# Refining a minibinder against an Apea-like HEPN domain-containing protein

The target, an Apea-like HEPN domain-containing protein from Mycobacteriales, or possibly one domain of it: MTTVEVELINIAVAIEYWVGACKKDSGSRPQWTKVKNRGYAELLAMHVGSEFREFVGGDECKWARLFWDRYTALKHDPLVSYDSYEISTLMRSGRILLMCALLNRVAGSKEPTRWICQSTQFYGLGERIQDLMASKPKLFRR

The starting minibinder, 68 residues long: MTEEEIEQLLYEILNEYFGDYDDDEPLSDVAFRYADEAADFVIEHSEEIENATDEELKELLIKYKEEK

The predicted pose of the binder on its target:
Amino acid sequence: MTTVEVELINIAVAIEYWVGACKKDSGSRPQWTKVKNRGYAELLAMHVGSEFREFVGGDECKWARLFWDRYTALKHDPLVSYDSYEISTLMRSGRILLMCALLNRVAGSKEPTRWICQSTQFYGLGERIQDLMASKPKLFRR
Amino acid sequence: MTEEEIEQLLYEILNEYFGDYDDDEPLSDVAFRYADEAADFVIEHSEEIENATDEELKELLIKYKEEK
């Protein structure tokens, strides 16, 4: 298993913990308490702000399903091989999601997500993610 | 908030919790440099974050910044 694949798994685990914390706070959001495990990345992506949805190509659910599909495949068979550019792109977008979640919580608003996802510094990553999502339309469409 | 107010907020957060930011450095470069550190913090401290209030999270960030 490559370093990039290990990082993807670690990000997925962190997403699970983050969403778990939000579900424990039953006063935070009704939608968090009503959603099953199969939606951790989708729930967090929806939570951090609509600018992350745009950053990953307009359909955060499709992004989350691809992310989780790769995570579960790698977790169950660490010898499975995926294109390293694809895994790196998913890994890096997952890191942006965690950065957004953390900075929003510290700031007390979703302005960090807006600034980060619309930043010129991350524009190239945004284009990479959007191109990746376009290459896999049928399996991961919402 | 205006774009300038958002940038100032992010400068303060990044400088206080993630590293020594020089005021000559563009915020976009600072955020890009510390994106991995922010994500690493969440990955490494997920259980503590899970149980923390927003104020406790800020205290955790300062605590672990000082331990670097």

The site is mostly helical. The target offers a hydrophobic surface, including Met99, Leu102, Leu103, Val106, Trp115 and Phe122, along with charged Lys24, Arg95 and Arg105. The binder's second helix runs across the site, with further contacts from its first and third helices.

All structures and binding effects here are computed predictions, not experimental findings. Each trial makes replacements in the current lead, the best binder so far, and is compared with it.

## Phenylalanine 41 to leucine and aspartate 54 to tyrosine

What happens with leucine at 41 in helix 2 and tyrosine at 54 in helix 3? The result is a large predicted loss. Binder Phe41 originally rests against target Leu102, and binder Asp54 forms a salt bridge with target Arg105. The variant cannot be placed reliably on the target, and neither replacement can be blamed alone.

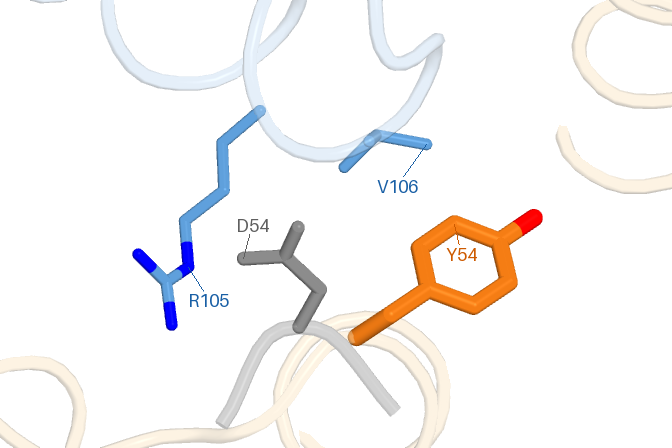
Aspartate 54 to tyrosine near target Arg105 and Val106, with the old side chain gray, the new one orange and target residues blue. In every panel, a dashed line is a polar contact in that particular model; the text goes by what most predictions agree on, which may be fewer bonds.

## Leucine 57 to alanine

Can alanine stand in for this helix 3 leucine? The variant is far inferior by the score. Binder Leu57 lies against target Leu102 and Arg105, whereas alanine yields no dependable binding arrangement. A methyl group may be too little to support this part of the interface.

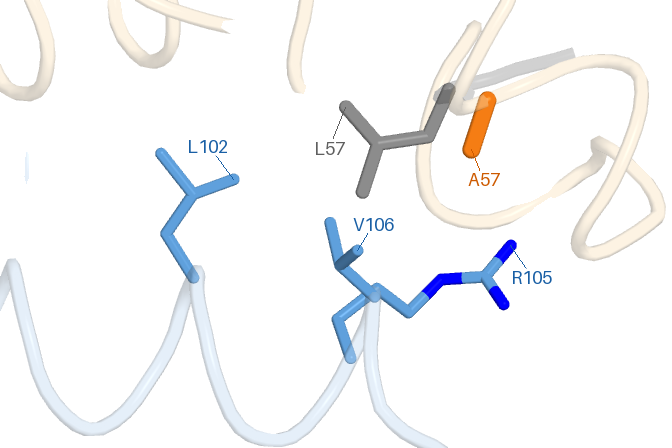
Leucine 57 to alanine beside target Leu102, Arg105 and Val106.

## Phenylalanine 18 to alanine and alanine 35 to valine

How does a smaller alanine at 18 in helix 1 combine with a larger valine at 35 in helix 2? The pair is expected to reduce affinity greatly. Binder position 18 loses its packing against target Leu102 and Leu103. Position 35 keeps target Met99 but exchanges Phe122 for Arg95 and Ile96. Either the missing ring or the branched valine could be responsible.

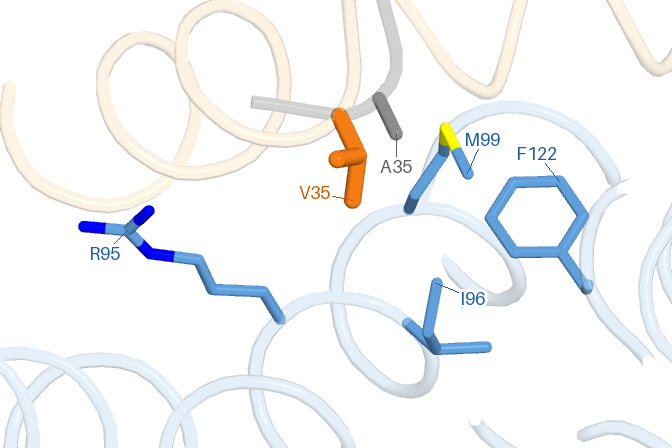
Alanine 35 to valine among target Arg95, Ile96, Met99 and Phe122.

## Isoleucine 13 to lysine

What does lysine do in place of this helix 1 isoleucine? It brings a large predicted loss. Binder Ile13 covers target Val106 and Ala107, while lysine finds no lasting partner. A charged side chain probably suits this nonpolar patch poorly.

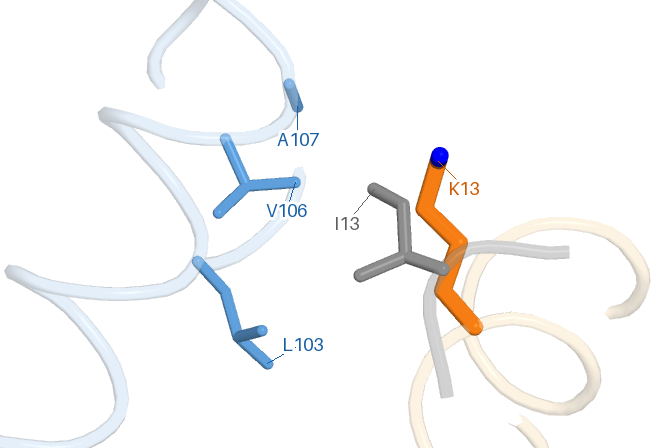
Isoleucine 13 to lysine near target Leu103, Val106 and Ala107.

## Isoleucine 43 to valine and alanine 52 to methionine

How does the binder fare with valine at 43 in helix 2 and methionine at 52 in the following loop? It is inferior by the score. Binder Val43 keeps target Ile11 and meets Asn10, but gives up Leu98. Binder Met52 preserves the backbone hydrogen bond to target Arg105. Lost hydrophobic packing is a plausible cause, though the replacements are not tested separately.

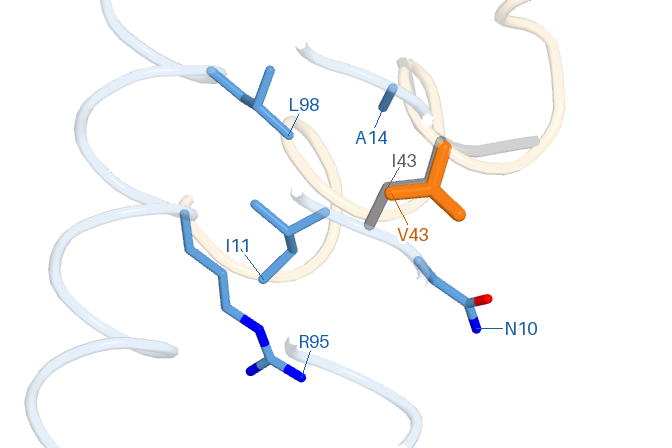
Isoleucine 43 to valine near target Asn10, Ile11 and Leu98.

## Phenylalanine 32 to tyrosine and alanine 35 to leucine

What follows from tyrosine at 32 and leucine at 35, a turn apart in helix 2? There is a predicted gain, and this variant replaces the starting design as the current lead. Binder Leu35 keeps alanine's contacts with target Met99 and Phe122 and adds Leu103 and Ile116. Binder Tyr32 only grazes target Gln121, where phenylalanine lay against Gln121 and Phe122. Better hydrophobic filling by leucine is a reasonable inference, but the credit belongs to the pair.

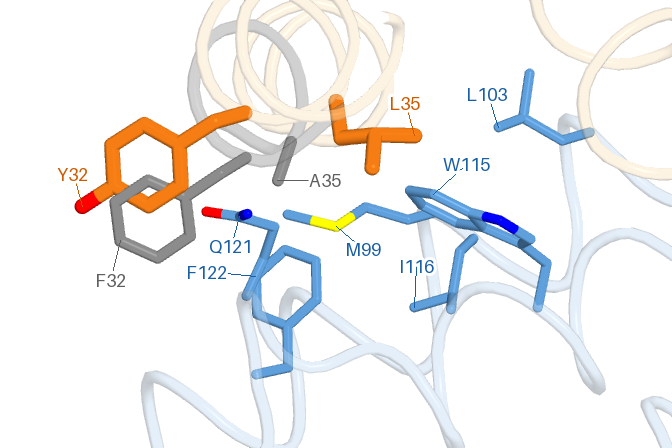
Alanine 35 to leucine and phenylalanine 32 to tyrosine with target Met99, Leu103, Ile116, Gln121 and Phe122.

## Serine 28 to glycine and alanine 31 to leucine

What about glycine at 28 and leucine at 31, earlier in that helix? Together they are expected to enhance affinity, and both join the current lead. Binder Leu31 retains target Trp115 and adds Phe122, plausibly filling space beside these aromatic rings. Position 28 makes only light contact before and after. Elsewhere, binder Glu3 gains a salt bridge with target Arg114.

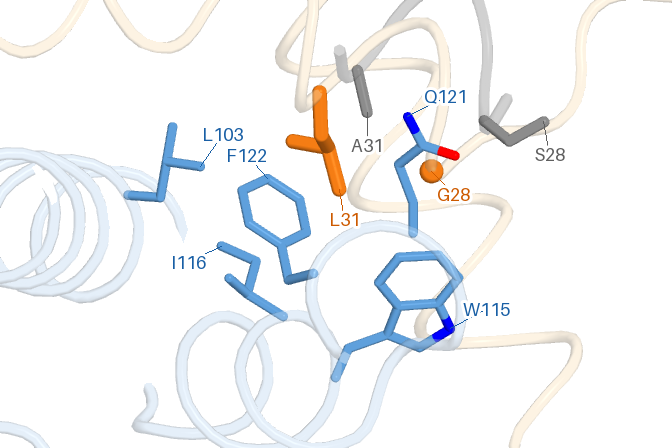
Alanine 31 to leucine and serine 28 to glycine near target Trp115, Gln121 and Phe122.

## Tyrosine 32 to aspartate

Can aspartate do the job of this helix 2 tyrosine? The trial gives a predicted loss. In the current lead, binder Tyr32 sits against target Gln121 and Phe122. Aspartate hydrogen-bonds to the former and still touches the latter, but a small charged group probably covers them less well than a ring.

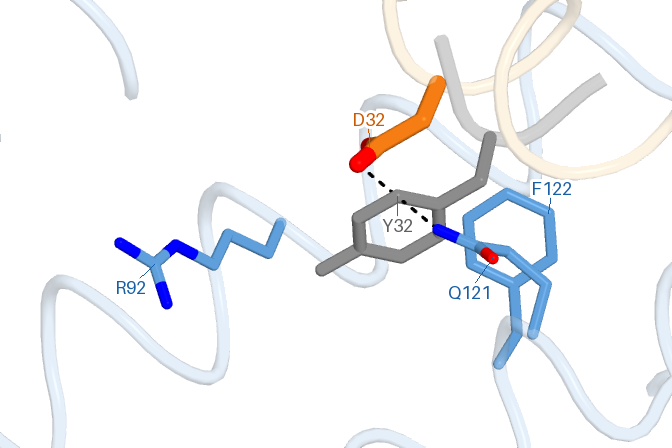
Tyrosine 32 to aspartate near target Arg92, Gln121 and Phe122.

## Glutamate 3 to leucine and alanine 52 to isoleucine

What comes of leucine at 3 in helix 1 and isoleucine at loop position 52? Predicted affinity is about the same, and neither is kept. Binder position 3 gives up a salt bridge to target Arg114 and a hydrogen bond to Trp115, now merely brushing that ring. Position 52 keeps its hydrogen bond to target Arg105, which uses the backbone and so need not depend on the side chain.

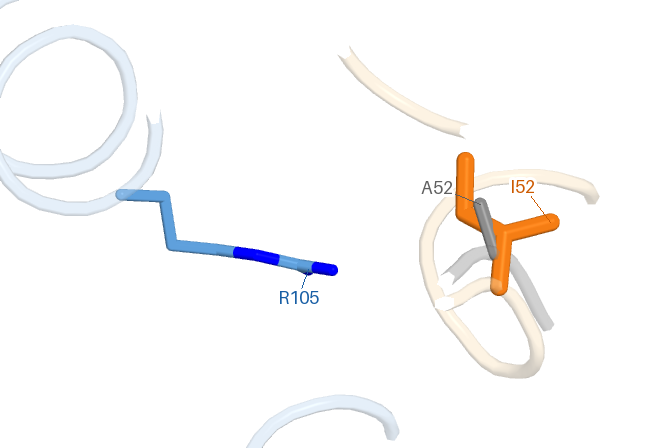
Alanine 52 to isoleucine beside target Arg105.

## Aspartate 54 to methionine

How does methionine compare with this helix 3 aspartate? It is inferior by the score. Binder Met54 lies against target Arg105 but cannot form aspartate's salt bridge, suggesting that charge pairing is worth more here than nonpolar contact.

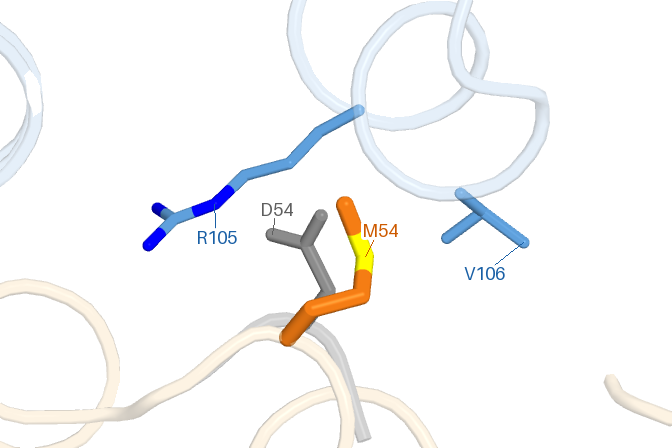
Aspartate 54 to methionine beside target Arg105 and Val106.

## Isoleucine 13 to serine and glycine 28 to isoleucine

What if helix 1 takes serine at 13 while helix 2 takes isoleucine at 28? A large predicted loss follows, with no trustworthy placement of the binder. Previously, binder Ile13 covers target Val106 and Ala107, and binder Gly28 skims target Trp115, Gln121 and Phe122. Lost hydrophobic cover, crowding at 28, or both could be responsible.

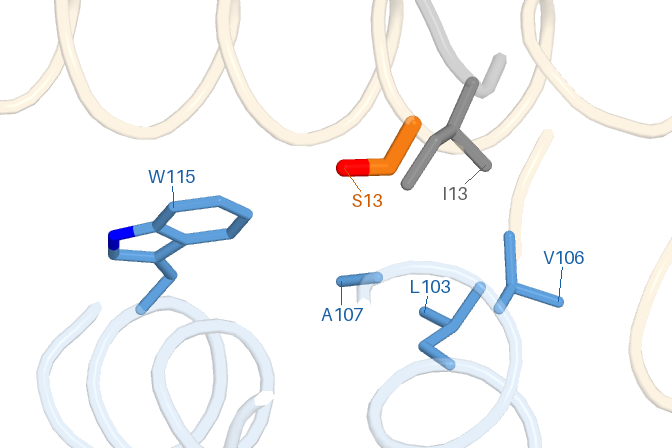
Isoleucine 13 to serine near target Leu103, Val106, Ala107 and Trp115.

## Leucine 57 to threonine

How does threonine fare at this helix 3 position? It is about level by the score, so leucine stays. Binder Thr57 loses target Leu102 but keeps touching Arg105 and hydrogen-bonds to it, while binder Ala52 loses its backbone bond to that arginine. The new polar contact, which an alanine side chain cannot make, may offset the smaller size.

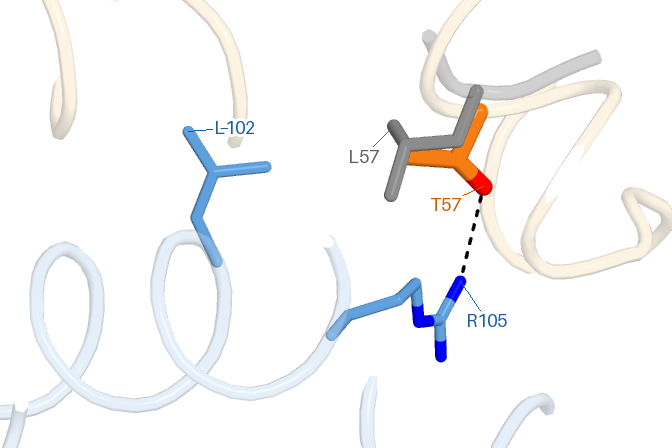
Leucine 57 to threonine beside target Leu102 and Arg105.

## Isoleucine 6 to tryptophan

What does a bulky tryptophan do at 6, early in helix 1? It is superior by the score and enters the current lead. Binder Trp6 keeps isoleucine's contact with target Glu111 and extends to Ser109 in a target loop. The broad ring probably covers more of the site's edge. Binder Glu3 also gains packing against target Trp115, as does binder Leu31 against target Ile116.

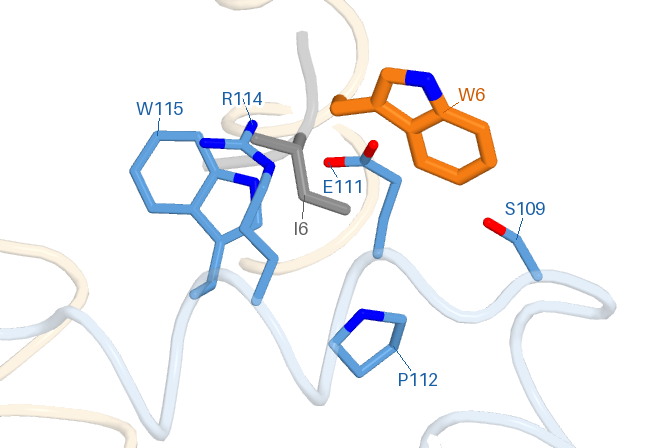
Isoleucine 6 to tryptophan near target Ser109, Glu111, Pro112 and Trp115.

## Leucine 31 to alanine

What happens when position 31 in helix 2 returns to alanine? The replacement is expected to reduce affinity sharply. Binder Leu31 nestles among target Met99, Trp115, Ile116 and Phe122, whereas alanine scarcely reaches Met99 and Phe122. This single replacement isolates leucine's value in the current lead, probably as filling for a hydrophobic hollow.

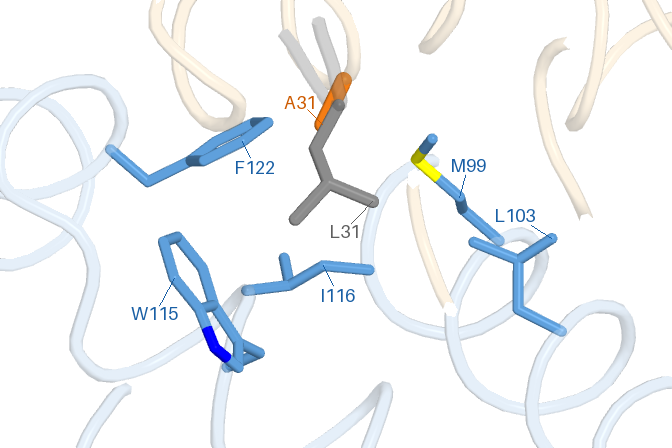
Leucine 31 to alanine among target Met99, Trp115, Ile116 and Phe122.

## Aspartate 29 to serine

Does it matter if serine replaces this helix 2 aspartate? Predicted affinity hardly moves, and aspartate stays. Binder Ser29 makes fuller contact with target Gln121 than aspartate does, but neither that contact nor the charge appears decisive.

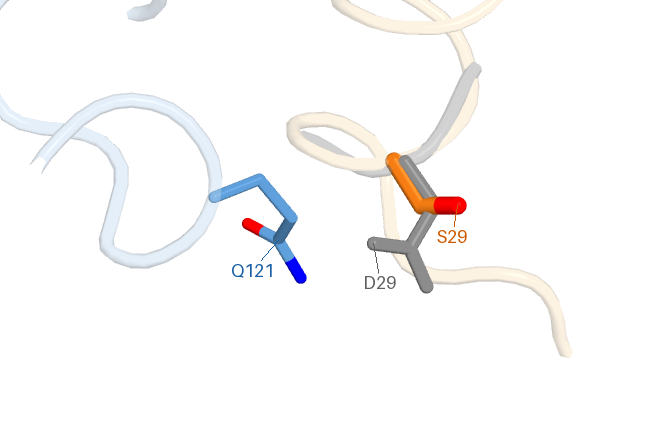
Aspartate 29 to serine beside target Gln121.

## Serine 46 to leucine

What does leucine offer at 46, late in helix 2? It roughly ties by the score and is not kept. Binder Leu46 retains target Tyr17 and adds Val13 and Ala14. However, binder Val42 loses its packing against target Leu98, as does binder Glu47 against target Tyr17, so the changes may cancel.

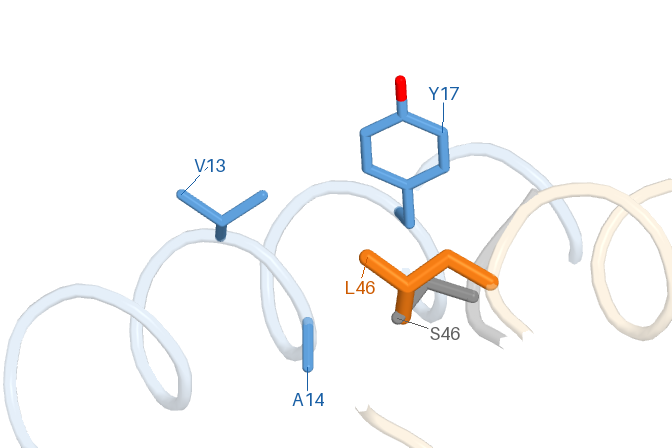
Serine 46 to leucine near target Val13, Ala14 and Tyr17.

## Aspartate 40 to glutamine and serine 46 to phenylalanine

How do glutamine at 40 and phenylalanine at 46 work together in helix 2? They are far inferior by the score. Binder Asp40 sits near the like charge of target Glu7 but forms a salt bridge with target Arg95, while glutamine holds no stable contact. Binder Phe46, like serine, touches target Tyr17, and binder Asp36 loses its backbone hydrogen bond to target Arg95. Disruption around that arginine may explain the result, though the new ring could also contribute.

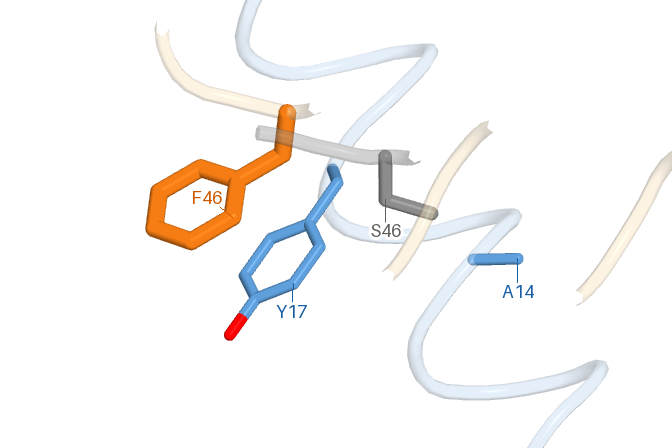
Serine 46 to phenylalanine beside target Ala14 and Tyr17.

## What this target wants from a binder

The best design overall is the lead that gains Trp6, which also carries Gly28, Leu31, Tyr32 and Leu35. It is far superior to the start by the score, and its interface is predicted with confidence.

Its sequence: MTEEEWEQLLYEILNEYFGDYDDDEPLGDVLYRYLDEAADFVIEHSEEIENATDEELKELLIKYKEEK

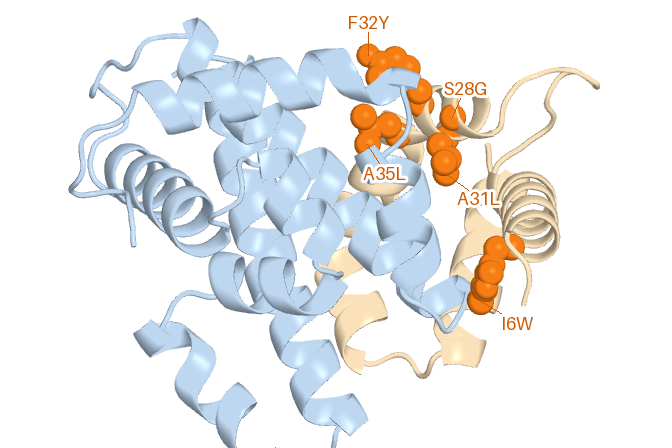
The final complex, with the target pale blue, the binder pale orange and side chains that differ from the start as orange spheres.

The predictions favor hydrophobic filling around target Met99, Trp115, Ile116 and Phe122. Binder Leu31 has the clearest support, while Leu35 and Gly28 are each supported only as part of a pair. Elsewhere on the binder, they favor an aromatic ring at 32, tryptophan at 6, and isoleucine at 13 against target Val106 and Ala107. Paired trials suggest, less firmly, keeping binder Phe18, Phe41 and Ile43.

Around this core, the predictions favor acidic partners for the target's arginines: binder Asp54 for Arg105 and, more tentatively, binder Asp40 for Arg95. Binder position 57 accepts leucine or threonine, and positions 3, 29, 46 and 52 tolerate some variation. The predictions argue against alanine at 31 or 57, lysine at 13, aspartate at 32 and removing the charge at 54. Added contacts alone do not ensure a predicted gain, especially when neighboring ones are lost.